Reading a computed binder interface on a LysR substrate binding domain

The surface at stake here is a broad, mostly greasy face of a LysR substrate binding domain protein from Gammaproteobacteria, built from helices and an exposed stretch of strand, with a few charged residues around it. The binder is a minibinder that lays a long N-terminal loop, a short strand and one helix across this face. All the structures described below are computed models, and whether a mutation helps, hurts or leaves binding alone is likewise a computed judgement, not a laboratory measurement.

Target sequence: MAQLDSGKLDCAILAQVKETDPFIVVPLFEEPMKLAIYEGHSWQGRDTIEMNELSGEKLLMLEDGHCLRDQAMGFCFQAGAKEDTHFRATSLETLRNMVAAGSGITLLPDLAVPHESCRDGICYLNCIHPEPKRTVVLVYRPGSPLRGRYEQLAEAIYNLMSSYYSNKAR
Starting binder: GNDDKLPEAVAFDEDIFIELPVRSGDDDEAVFTYRVIPAFKKHMIELLHAIAKIFDLGVDIEEIDDNTIEATFYPADDDDQ

A model of the two together, with the target as the first chain:
Amino acid sequence: MAQLDSGKLDCAILAQVKETDPFIVVPLFEEPMKLAIYEGHSWQGRDTIEMNELSGEKLLMLEDGHCLRDQAMGFCFQAGAKEDTHFRATSLETLRNMVAAGSGITLLPDLAVPHESCRDGICYLNCIHPEPKRTVVLVYRPGSPLRGRYEQLAEAIYNLMSSYYSNKAR
Amino acid sequence: GNDDKLPEAVAFDEDIFIELPVRSGDDDEAVFTYRVIPAFKKHMIELLHAIAKIFDLGVDIEEIDDNTIEATFYPADDDDQ
């Protein structure tokens, strides 16, 4: 969705949405989602989980108004899972705390997931078949006099994130 | 929303858009707060410095806690360049 104010913003970095006309779109990196489970969950100790294993499961979600909620709900429904409607978290930090307390499981974006497989009462699993992921892009207005600088920024982000994910490659 | 006057930040907690800190106007500083996991903190700091360099800005970065960075961008068109 075009969240850019045409009078204020010429450039933005965001998870790619459906339509980006008339903006130029530069892909930066793919961000996978990980399954977060509490320590002691029956899946603890696994490296991976198949998305179809989530069928029939209930996942904690953020409240309405977060793009991350919409993205996680999409993967959840594709896997045959459901939202746990007992509570909706107001922030990512609250969502993480609910998992740590054993209140449920959820999907988190990779940049919110530490390198350790378990930390602070939460264990993280790689989801596969399919891997749930989103494309992060830089968008900017065609014809901007700052095009060269936006392209430098895109290259800097691409290189930095490639390095980051090389360190997390597992 | 109510934060349309503040530049957007790059962070990985929710729906964060980067708004480039090109609003120098009138000597105003642009202050951003980023929530980041510890493993990404170094990378975020490198990115903030790169942004400042690419757009000819100064930046002061303060690590508030293990998960929080504050960046202050300001015009850097002085003679020490």
């Amino acid at each position: 969705m075009a969240q850019l104010d045409s009078g204020k913003l010429d450039c933005a970095i965001l998870a790619q949405v459906k339509e980006t006309d008339p903006f130029i779109v530069v892909p930066l990196f793919e961000e996978p989602m990980k399954l977060a489970i509490y320590e002691g969950h029956s899946w603890q100790g696994r490296d991976t989980i198949e998305m179809n294993e989530l069928s029939g499961e209930k996942l904690l979600m953020l409240e309405d108004g977060h793009c991350l909620r919409d993205q996680a709900m999409g993967f959840c429904f594709q896997a045959g899972a459901k939202e746990d409607t007992h509570f909706r978290a107001t922030s990512l930090e609250t969502l993480r705390n609910m998992v740590a307390a054993g209140s449920g499981i959820t999907l988190l974006p990779d940049l919110a997931v530490p390198h350790e497989s378990c930390r602070d009462g939460i264990c993280y699993l790689n989801c596969i078949h399919p891997e749930p992921k989103r494309t992060v892009v830089l968008v900017y207005r065609p014809g901007s006099p700052l095009r060269g600088r936006y392209e430098q920024l895109a290259e800097a982000i691409y290189n930095l994130m490639s390095s980051y994910y090389s360190n997390k490659a597992r | 929303g109510n934060d349309d006057k503040l530049p957007e930040a790059v962070a990985f907690d929710e729906d964060i858009f980067i708004e480039l800190p090109v609003r120098s106007g009138d000597d105003d500083e642009a202050v951003f707060t980023y929530r980041v996991i510890p493993a990404f903190k170094k990378h975020m700091i490198e990115l903030l410095h790169a942004i400042a360099k690419i757009f000819d800005l100064g930046v002061d970065i303060e690590e508030i806690d293990d998960n929080t960075i504050e960046a202050t961008f300001y015009p850097a068109d002085d003679d020490d360049q």

In the starting model, the binder's helix sets Phe40 against the target's Leu111, Leu160, Met161 and Tyr164. Further along, Leu47 meets the target's Ile157, Ile51 meets Leu153, and Ile54 and Phe55 cover the area around Arg149 and Tyr150. The binder's loop runs past the target's Ile13 and Leu14, while its Asp15, Arg35 and Asp56 make polar or charged contacts. Each step below starts from the best design so far, called the template.

1. The first step is I54Y+F55Y, near the end of the binder's helix. Ile54 packs against the target's Arg149, Gln152 and Leu153, and its backbone hydrogen-bonds to Arg149; Phe55 lies on Arg149 and Tyr150. The predicted binding outcome for I54Y+F55Y, with the template as the point of comparison, is a large loss, so the template stays as it was. The model gives no trustworthy placement for either tyrosine, so no new contacts can be read and the cause stays open.

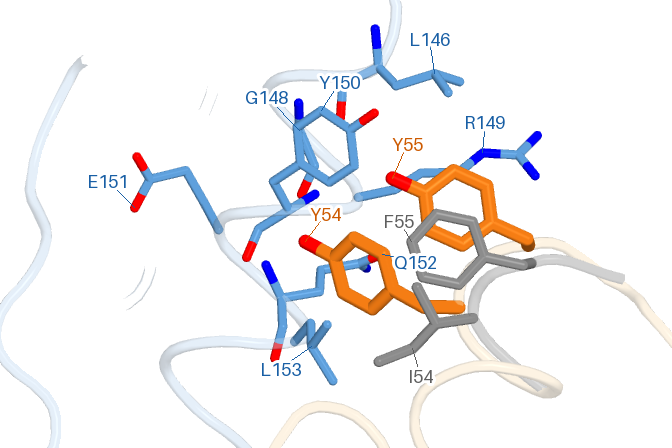
Close-up of I54Y+F55Y laid onto the earlier design's pose, with the old side chains in gray, the new ones in orange and target residues including Arg149, Tyr150, Gln152 and Leu153 in blue. The close-ups each come from a single predicted structure, whose polar contacts are dashed; some don't hold up in repeat predictions, and the text doesn't count them.

2. This step pairs F12N in the binder's loop with H43Y on its helix. Phe12 packs on the target's Phe29 and Leu111; His43 packs on Leu160 and Tyr164. Bearing the F12N+H43Y substitutions, the binder is predicted to bind the target with about unchanged strength, and the template is kept. Asn12 only grazes the target's Leu92, whereas Tyr43 keeps both of the histidine's partners, adds Ser163 and hydrogen-bonds to Asn167. A gain at the helix may be offsetting a loss in the loop, but the pair can't show that.

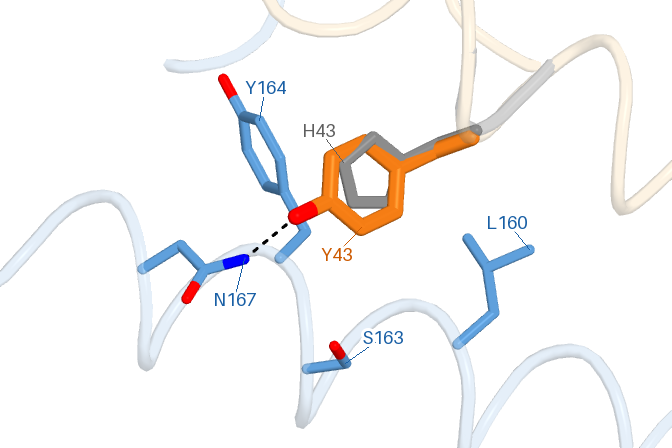
Close-up of H43Y beside the target's Leu160, Ser163, Tyr164 and Asn167.

3. Next comes E8Q+I18L, two loop mutations. Glu8 makes only a glancing contact with the target's Leu9, and Ile18 packs on the target's Ile13. So here's the deal with the E8Q+I18L variant: it is predicted to bind the target about the same, and the template doesn't change. Gln8 has no lasting contact, while Leu18 still covers Ile13. The pose shifts, and the binder's Phe12 and Phe17 lose their packing on the target's Leu111 and Leu14. Leucine and isoleucine are similar in size and greasiness, which probably explains why Ile13 stays covered.

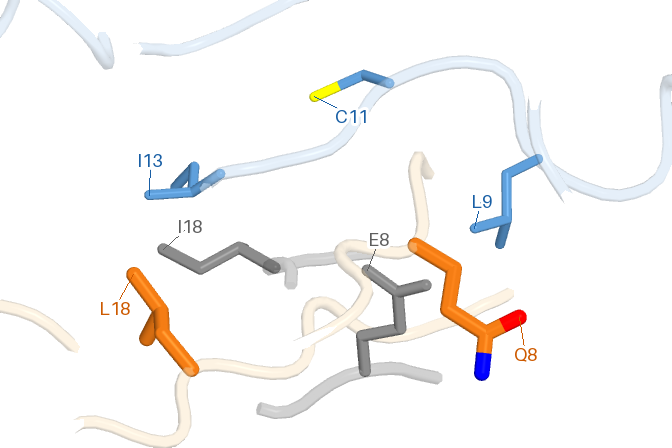
Close-up of E8Q+I18L, with the old binder laid onto the new pose, near the target's Leu9, Cys11 and Ile13.

4. Here the mutations are E14R+I37K, both in binder loops. Glu14 packs on the target's His66, Ser91 and Leu92 and hydrogen-bonds to the backbone of Leu92; Ile37 packs on Leu111, Ala112 and Val113. The predicted binding outcome for E14R+I37K, with the template as the point of comparison, is a loss, and the template stands. Lys37 does find a salt bridge with the target's Asp110 and several hydrogen bonds, but it keeps only Leu111 from the old packing and sits near Lys168, another positive charge. Arg14 is left with a hydrogen bond to His66. Trading greasy contact for charge at position 37 may be part of the cost.

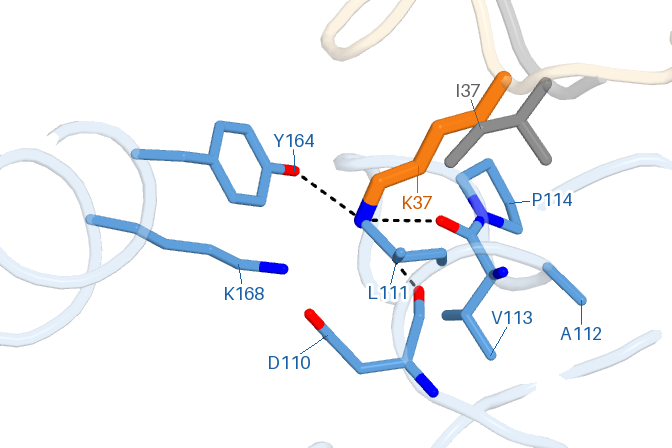
Close-up of I37K, with the target's Asp110, Leu111, Ala112, Val113, Pro114, Tyr164 and Lys168.

5. This step combines E8D in the loop with F40W and L47A on the helix. Glu8 grazes the target's Leu9, Phe40 packs on Leu111, Leu160, Met161 and Tyr164, and Leu47 packs on Ile157. Bearing the E8D+F40W+L47A substitutions, the binder is predicted to bind the target much less strongly, so none is carried forward. Trp40 keeps most of the phenylalanine's partners but loses Leu160, Ala47 makes only slight contact with Ile157 and Leu160, and Asp8 has no steady contact. Alanine is much smaller than leucine, so lost packing at 47 is a plausible contributor, though the three are not separated.

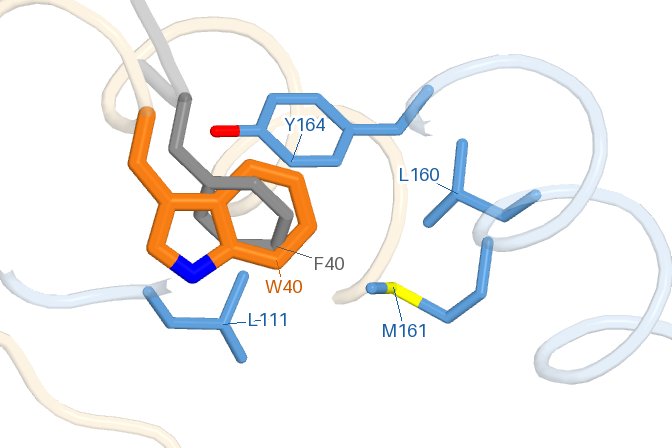
Close-up of F40W against the target's Leu111, Leu160, Met161 and Tyr164.

6. The next set is F12M+A39Y+H43L. Phe12 packs on the target's Phe29 and Leu111, Ala39 on His115, and His43 on Leu160 and Tyr164. So here's the deal with the F12M+A39Y+H43L variant: it is predicted to bind the target worse, and the template remains. Met12 loses steady contact; Tyr39 reaches Arg96, Pro114 and Arg119; Leu43 packs on Leu160 and Met161. The binder shifts, and its Phe40 gives up Met161 and Tyr164. The larger side chain at 39 may be pushing the helix off its packing, though the other two mutations could share the blame.

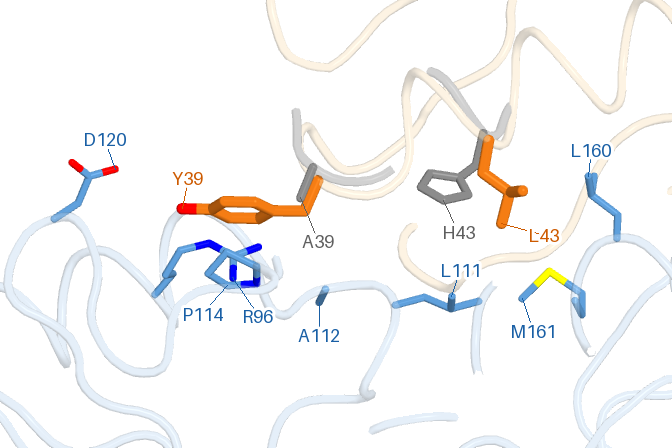
Close-up of A39Y+H43L, with the old binder laid onto the new pose, near target residues including Arg96, Pro114, Leu160 and Met161.

7. This step joins I18G in the loop, H43Y on the helix and D56E just after it. Ile18 packs on the target's Ile13, His43 on Leu160 and Tyr164, and Asp56 forms a salt bridge with Arg149. The predicted binding outcome for I18G+H43Y+D56E, with the template as the point of comparison, is a gain, and all three mutations enter the template. Gly18 gives up Ile13, but Tyr43 packs on Leu160, Ser163 and Tyr164 and hydrogen-bonds to Asn167, and Glu56 keeps the salt bridge while also packing on Arg149. The loop resettles too: the binder's Ala11 now pairs backbone to backbone with the target's Cys11 and Ile13. Tyrosine's mix of aromatic ring and polar hydroxyl plausibly suits its site, but the gain belongs to the trio.

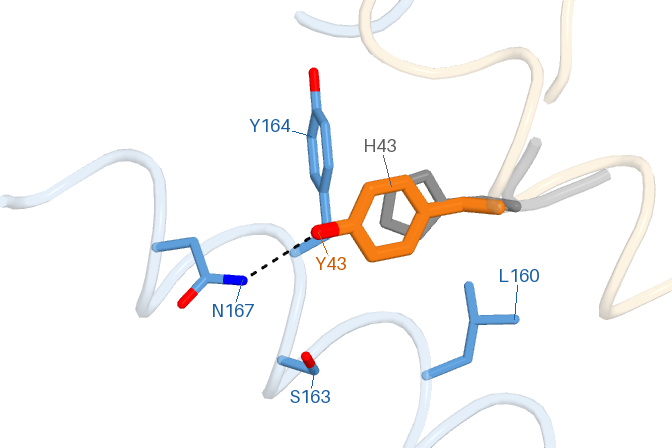
Close-up of H43Y with the target's Leu160, Ser163, Tyr164 and Asn167.

8. On the new template, F12L+D15N changes two loop residues. Phe12 now packs on the target's Ile13; Asp15 packs on Leu68, hydrogen-bonds to that residue's backbone, and uses its own backbone to hydrogen-bond to Arg134. Bearing the F12L+D15N substitutions, the binder is predicted to bind the target with roughly unchanged strength, so the template is retained. Leu12 still packs on Ile13, and Asn15 moves onto Leu92 while keeping the backbone link to Arg134. Elsewhere, the binder's Arg35 loses its salt bridge with the target's Glu93 as Glu14 and Glu19 pick up new hydrogen bonds. Leucine is greasy like phenylalanine, which likely preserves the contact at 12.

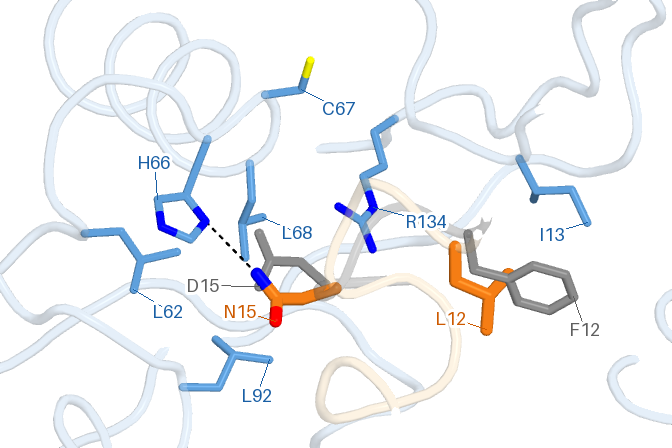
Close-up of F12L+D15N, with target residues including Ile13, Cys67, Leu68, Leu92 and Arg134.

9. Three helix mutations come together here: F40V+A50L+I54A. Phe40 packs on the target's Leu111, Leu160, Met161 and Tyr164, Ala50 lightly touches Ala156, and Ile54 packs on Arg149, Gln152 and Leu153. So here's the deal with the F40V+A50L+I54A variant: it is predicted to bind the target much worse, and the template is unchanged. Val40 keeps only Leu111 and Tyr164, Ala54 keeps only Leu153, and Leu50 gains proper packing on Ala156. The loop also loses some of its backbone pairing. Two shortened side chains probably leave greasy surface uncovered.

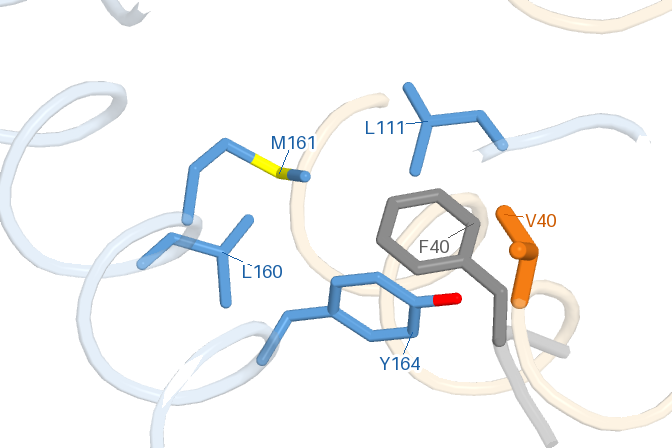
Close-up of F40V near the target's Leu111, Leu160, Met161 and Tyr164.

10. This step is A9Q+Y43F+I54F. Ala9 pairs backbone to backbone with the target's Cys11; Tyr43 packs on Leu160, Ser163 and Tyr164 and hydrogen-bonds to Asn167; Ile54 packs on Arg149, Gln152 and Leu153. The predicted binding outcome for A9Q+Y43F+I54F, with the template as the point of comparison, is a large loss, and the template holds. None of the three new residues is placed reliably, so contacts can't explain the result. Phenylalanine does lack the hydroxyl that tyrosine offers Asn167, which may matter.

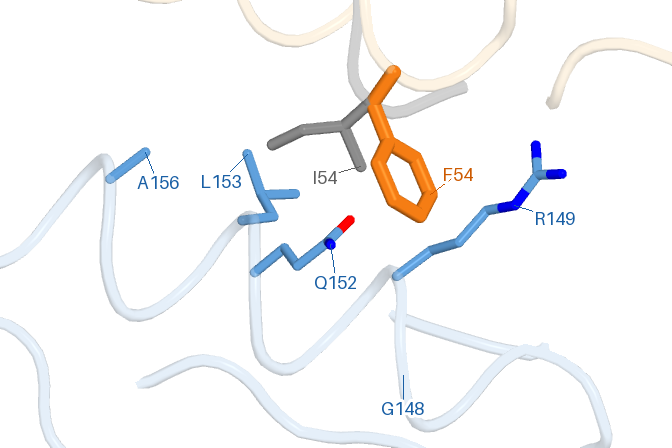
Close-up of I54F laid onto the earlier design's pose, with the target's Gly148, Arg149, Gln152, Leu153 and Ala156.

11. Now F17Y in the loop meets F40R on the helix. Phe17 packs on the target's Phe29 and Leu111, and Phe40 on Leu111, Leu160, Met161 and Tyr164. Bearing the F17Y+F40R substitutions, the binder is predicted to bind the target far less strongly, so the template stays put. Tyr17 has no steady contact. Arg40 hydrogen-bonds to Tyr164 and to the backbone of Asp110, Leu111 and Val113, yet it loses Leu160 and Met161 and comes near the like-charged Lys168. A charged side chain in a greasy pocket is a likely part of the problem.

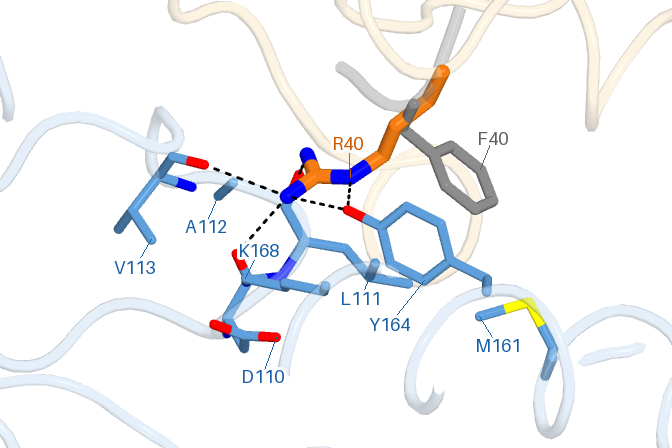
Close-up of F40R, with target residues including Asp110, Leu111, Met161, Tyr164 and Lys168.

12. The mutations here are A11P+D15E+E19Q. Ala11 pairs backbone to backbone with the target's Cys11 and Ile13, Asp15 packs on Leu68 and hydrogen-bonds to its backbone, and Glu19 skims Ser91, Leu92 and Glu93. So here's the deal with the A11P+D15E+E19Q variant: it is predicted to bind the target about the same, and the template is not replaced. Pro11 swaps the backbone pairing for packing on Cys11 and Ala12, Glu15 packs on His66, Leu68 and Leu92 and hydrogen-bonds to His66, and Gln19 is as lightly engaged as before. The longer acid's extra contacts may offset what is lost at 11.

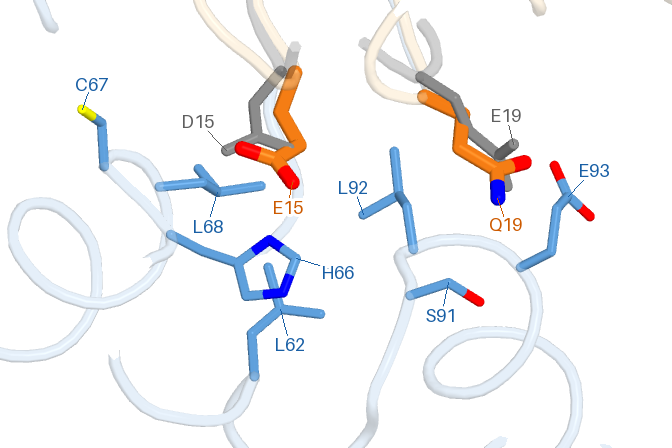
Close-up of D15E+E19Q, with target residues including His66, Leu68, Ser91, Leu92 and Glu93.

13. This step sets D15W in the loop beside I54Q on the helix. Asp15 packs on the target's Leu68 and hydrogen-bonds to its backbone; Ile54 packs on Arg149, Gln152 and Leu153. The predicted binding outcome for D15W+I54Q, with the template as the point of comparison, is a loss, and neither mutation is kept. Trp15 still packs on Leu68 but drops the side chain's hydrogen bond. Gln54 keeps Leu153 and gains a backbone hydrogen bond to Arg149, but loses the rest of its packing. A polar side chain probably fits the greasy spot at 54 less well than isoleucine.

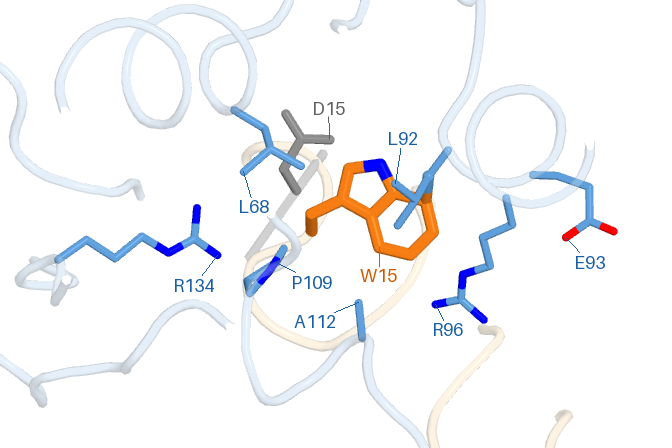
Close-up of D15W, with target residues including Leu68, Leu92, Glu93, Arg96 and Arg134.

14. F12Y+F40Y adds a hydroxyl to two phenylalanines. Phe12 packs on the target's Ile13, and Phe40 on Leu111, Leu160, Met161 and Tyr164. Bearing the F12Y+F40Y substitutions, the binder is predicted to bind the target much less strongly, so the template carries on. Neither tyrosine is placed with any confidence, so the model offers no contacts to explain the drop. An added polar group where Phe40 sits among greasy neighbors is one possibility.

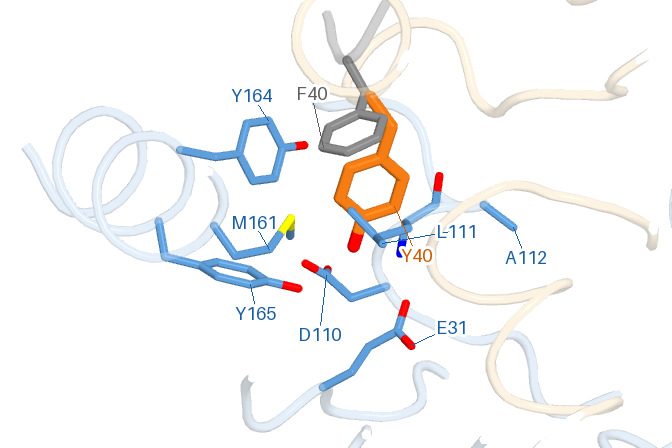
Close-up of F40Y laid onto the earlier design's pose, with target residues including Asp110, Leu111, Met161 and Tyr164.

15. Here E19R on the binder's first strand joins F55H at the helix end. Glu19 skims the target's Ser91, Leu92 and Glu93, while Phe55 packs on Arg149, Tyr150 and Leu153. So here's the deal with the E19R+F55H variant: it is predicted to bind the target much worse, and the template survives. Arg19 finds no steady contact, His55 barely reaches Arg149, and the loop loses part of its backbone pairing. Histidine is smaller and more polar than phenylalanine, which may explain the lost packing at 55.

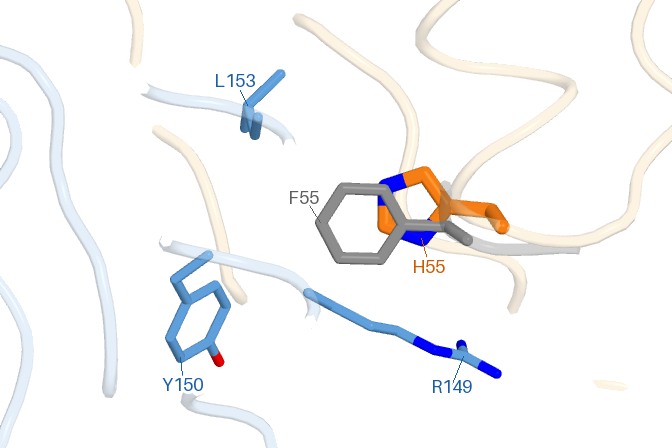
Close-up of F55H against the target's Arg149, Tyr150 and Leu153.

16. K5F+P21I changes the binder's N-terminal loop and first strand. Neither Lys5 nor Pro21 has a steady contact with the target. The predicted binding outcome for K5F+P21I, with the template as the point of comparison, is a gain, and both mutations join the template. Phe5 and Ile21 don't touch the target either. What changes is the binder's Phe17, which leaves Leu111 and packs on Ile13, Ile157 and Met161. The effect may be indirect, through the binder's own structure, but the contacts don't establish how.

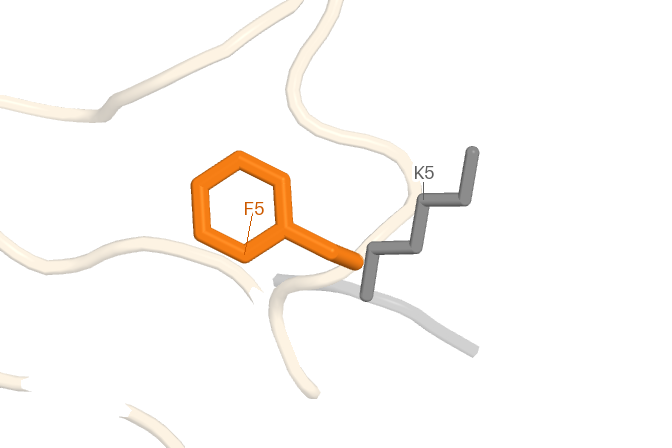
Close-up of K5F, where no target residue is close enough to be drawn.

That was the last step, and its product is the overall best: the starting binder plus K5F, I18G, P21I, H43Y and D56E. It is predicted to bind far more strongly than the start.

Final binder: GNDDFLPEAVAFDEDIFGELIVRSGDDDEAVFTYRVIPAFKKYMIELLHAIAKIFELGVDIEEIDDNTIEATFYPADDDDQ

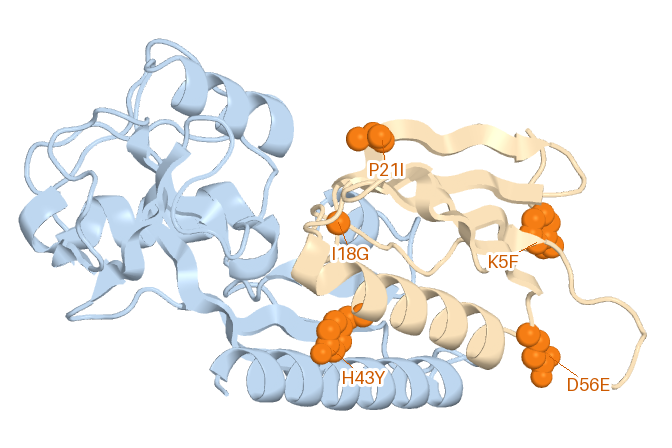
The whole final complex, with the target in pale blue, the binder in pale orange and the side chains that differ from the start as orange spheres.

What does this target want from a binder? Above all, the predictions favor a greasy helix face. Phe40 is its center, against the target's Leu111, Leu160, Met161 and Tyr164; tryptophan, valine, arginine and tyrosine all appear in variants with large predicted losses, though always with other mutations. Ile54 and Phe55 look similarly demanding: every variant that changes either one is predicted to be worse, again never alone. Leucine at 47 and isoleucine at 37 also look worth keeping, on thinner evidence.

At 43, the predictions favor tyrosine, which can pack and also hydrogen-bond to the target's Asn167. It appears in a neutral pair and a winning trio, while leucine and phenylalanine appear only in losing sets. At 56, an acid suits the target's Arg149, and glutamate is part of the winning trio.

The loop is more forgiving. Position 12 accepts asparagine or leucine in neutral pairs, but methionine and tyrosine sit in losing sets. Position 15 tolerates aspartate, asparagine or glutamate, while tryptophan comes with a loss. Position 18 accepts leucine, and glycine is part of a gain, so filling that spot isn't essential.

The predictions advise against putting positive charge at 37 or 40, near the target's Lys168, and against trimming or adding polarity to the helix's greasy side chains. They also suggest looking beyond the interface, since K5F+P21I is favored without either residue touching the target.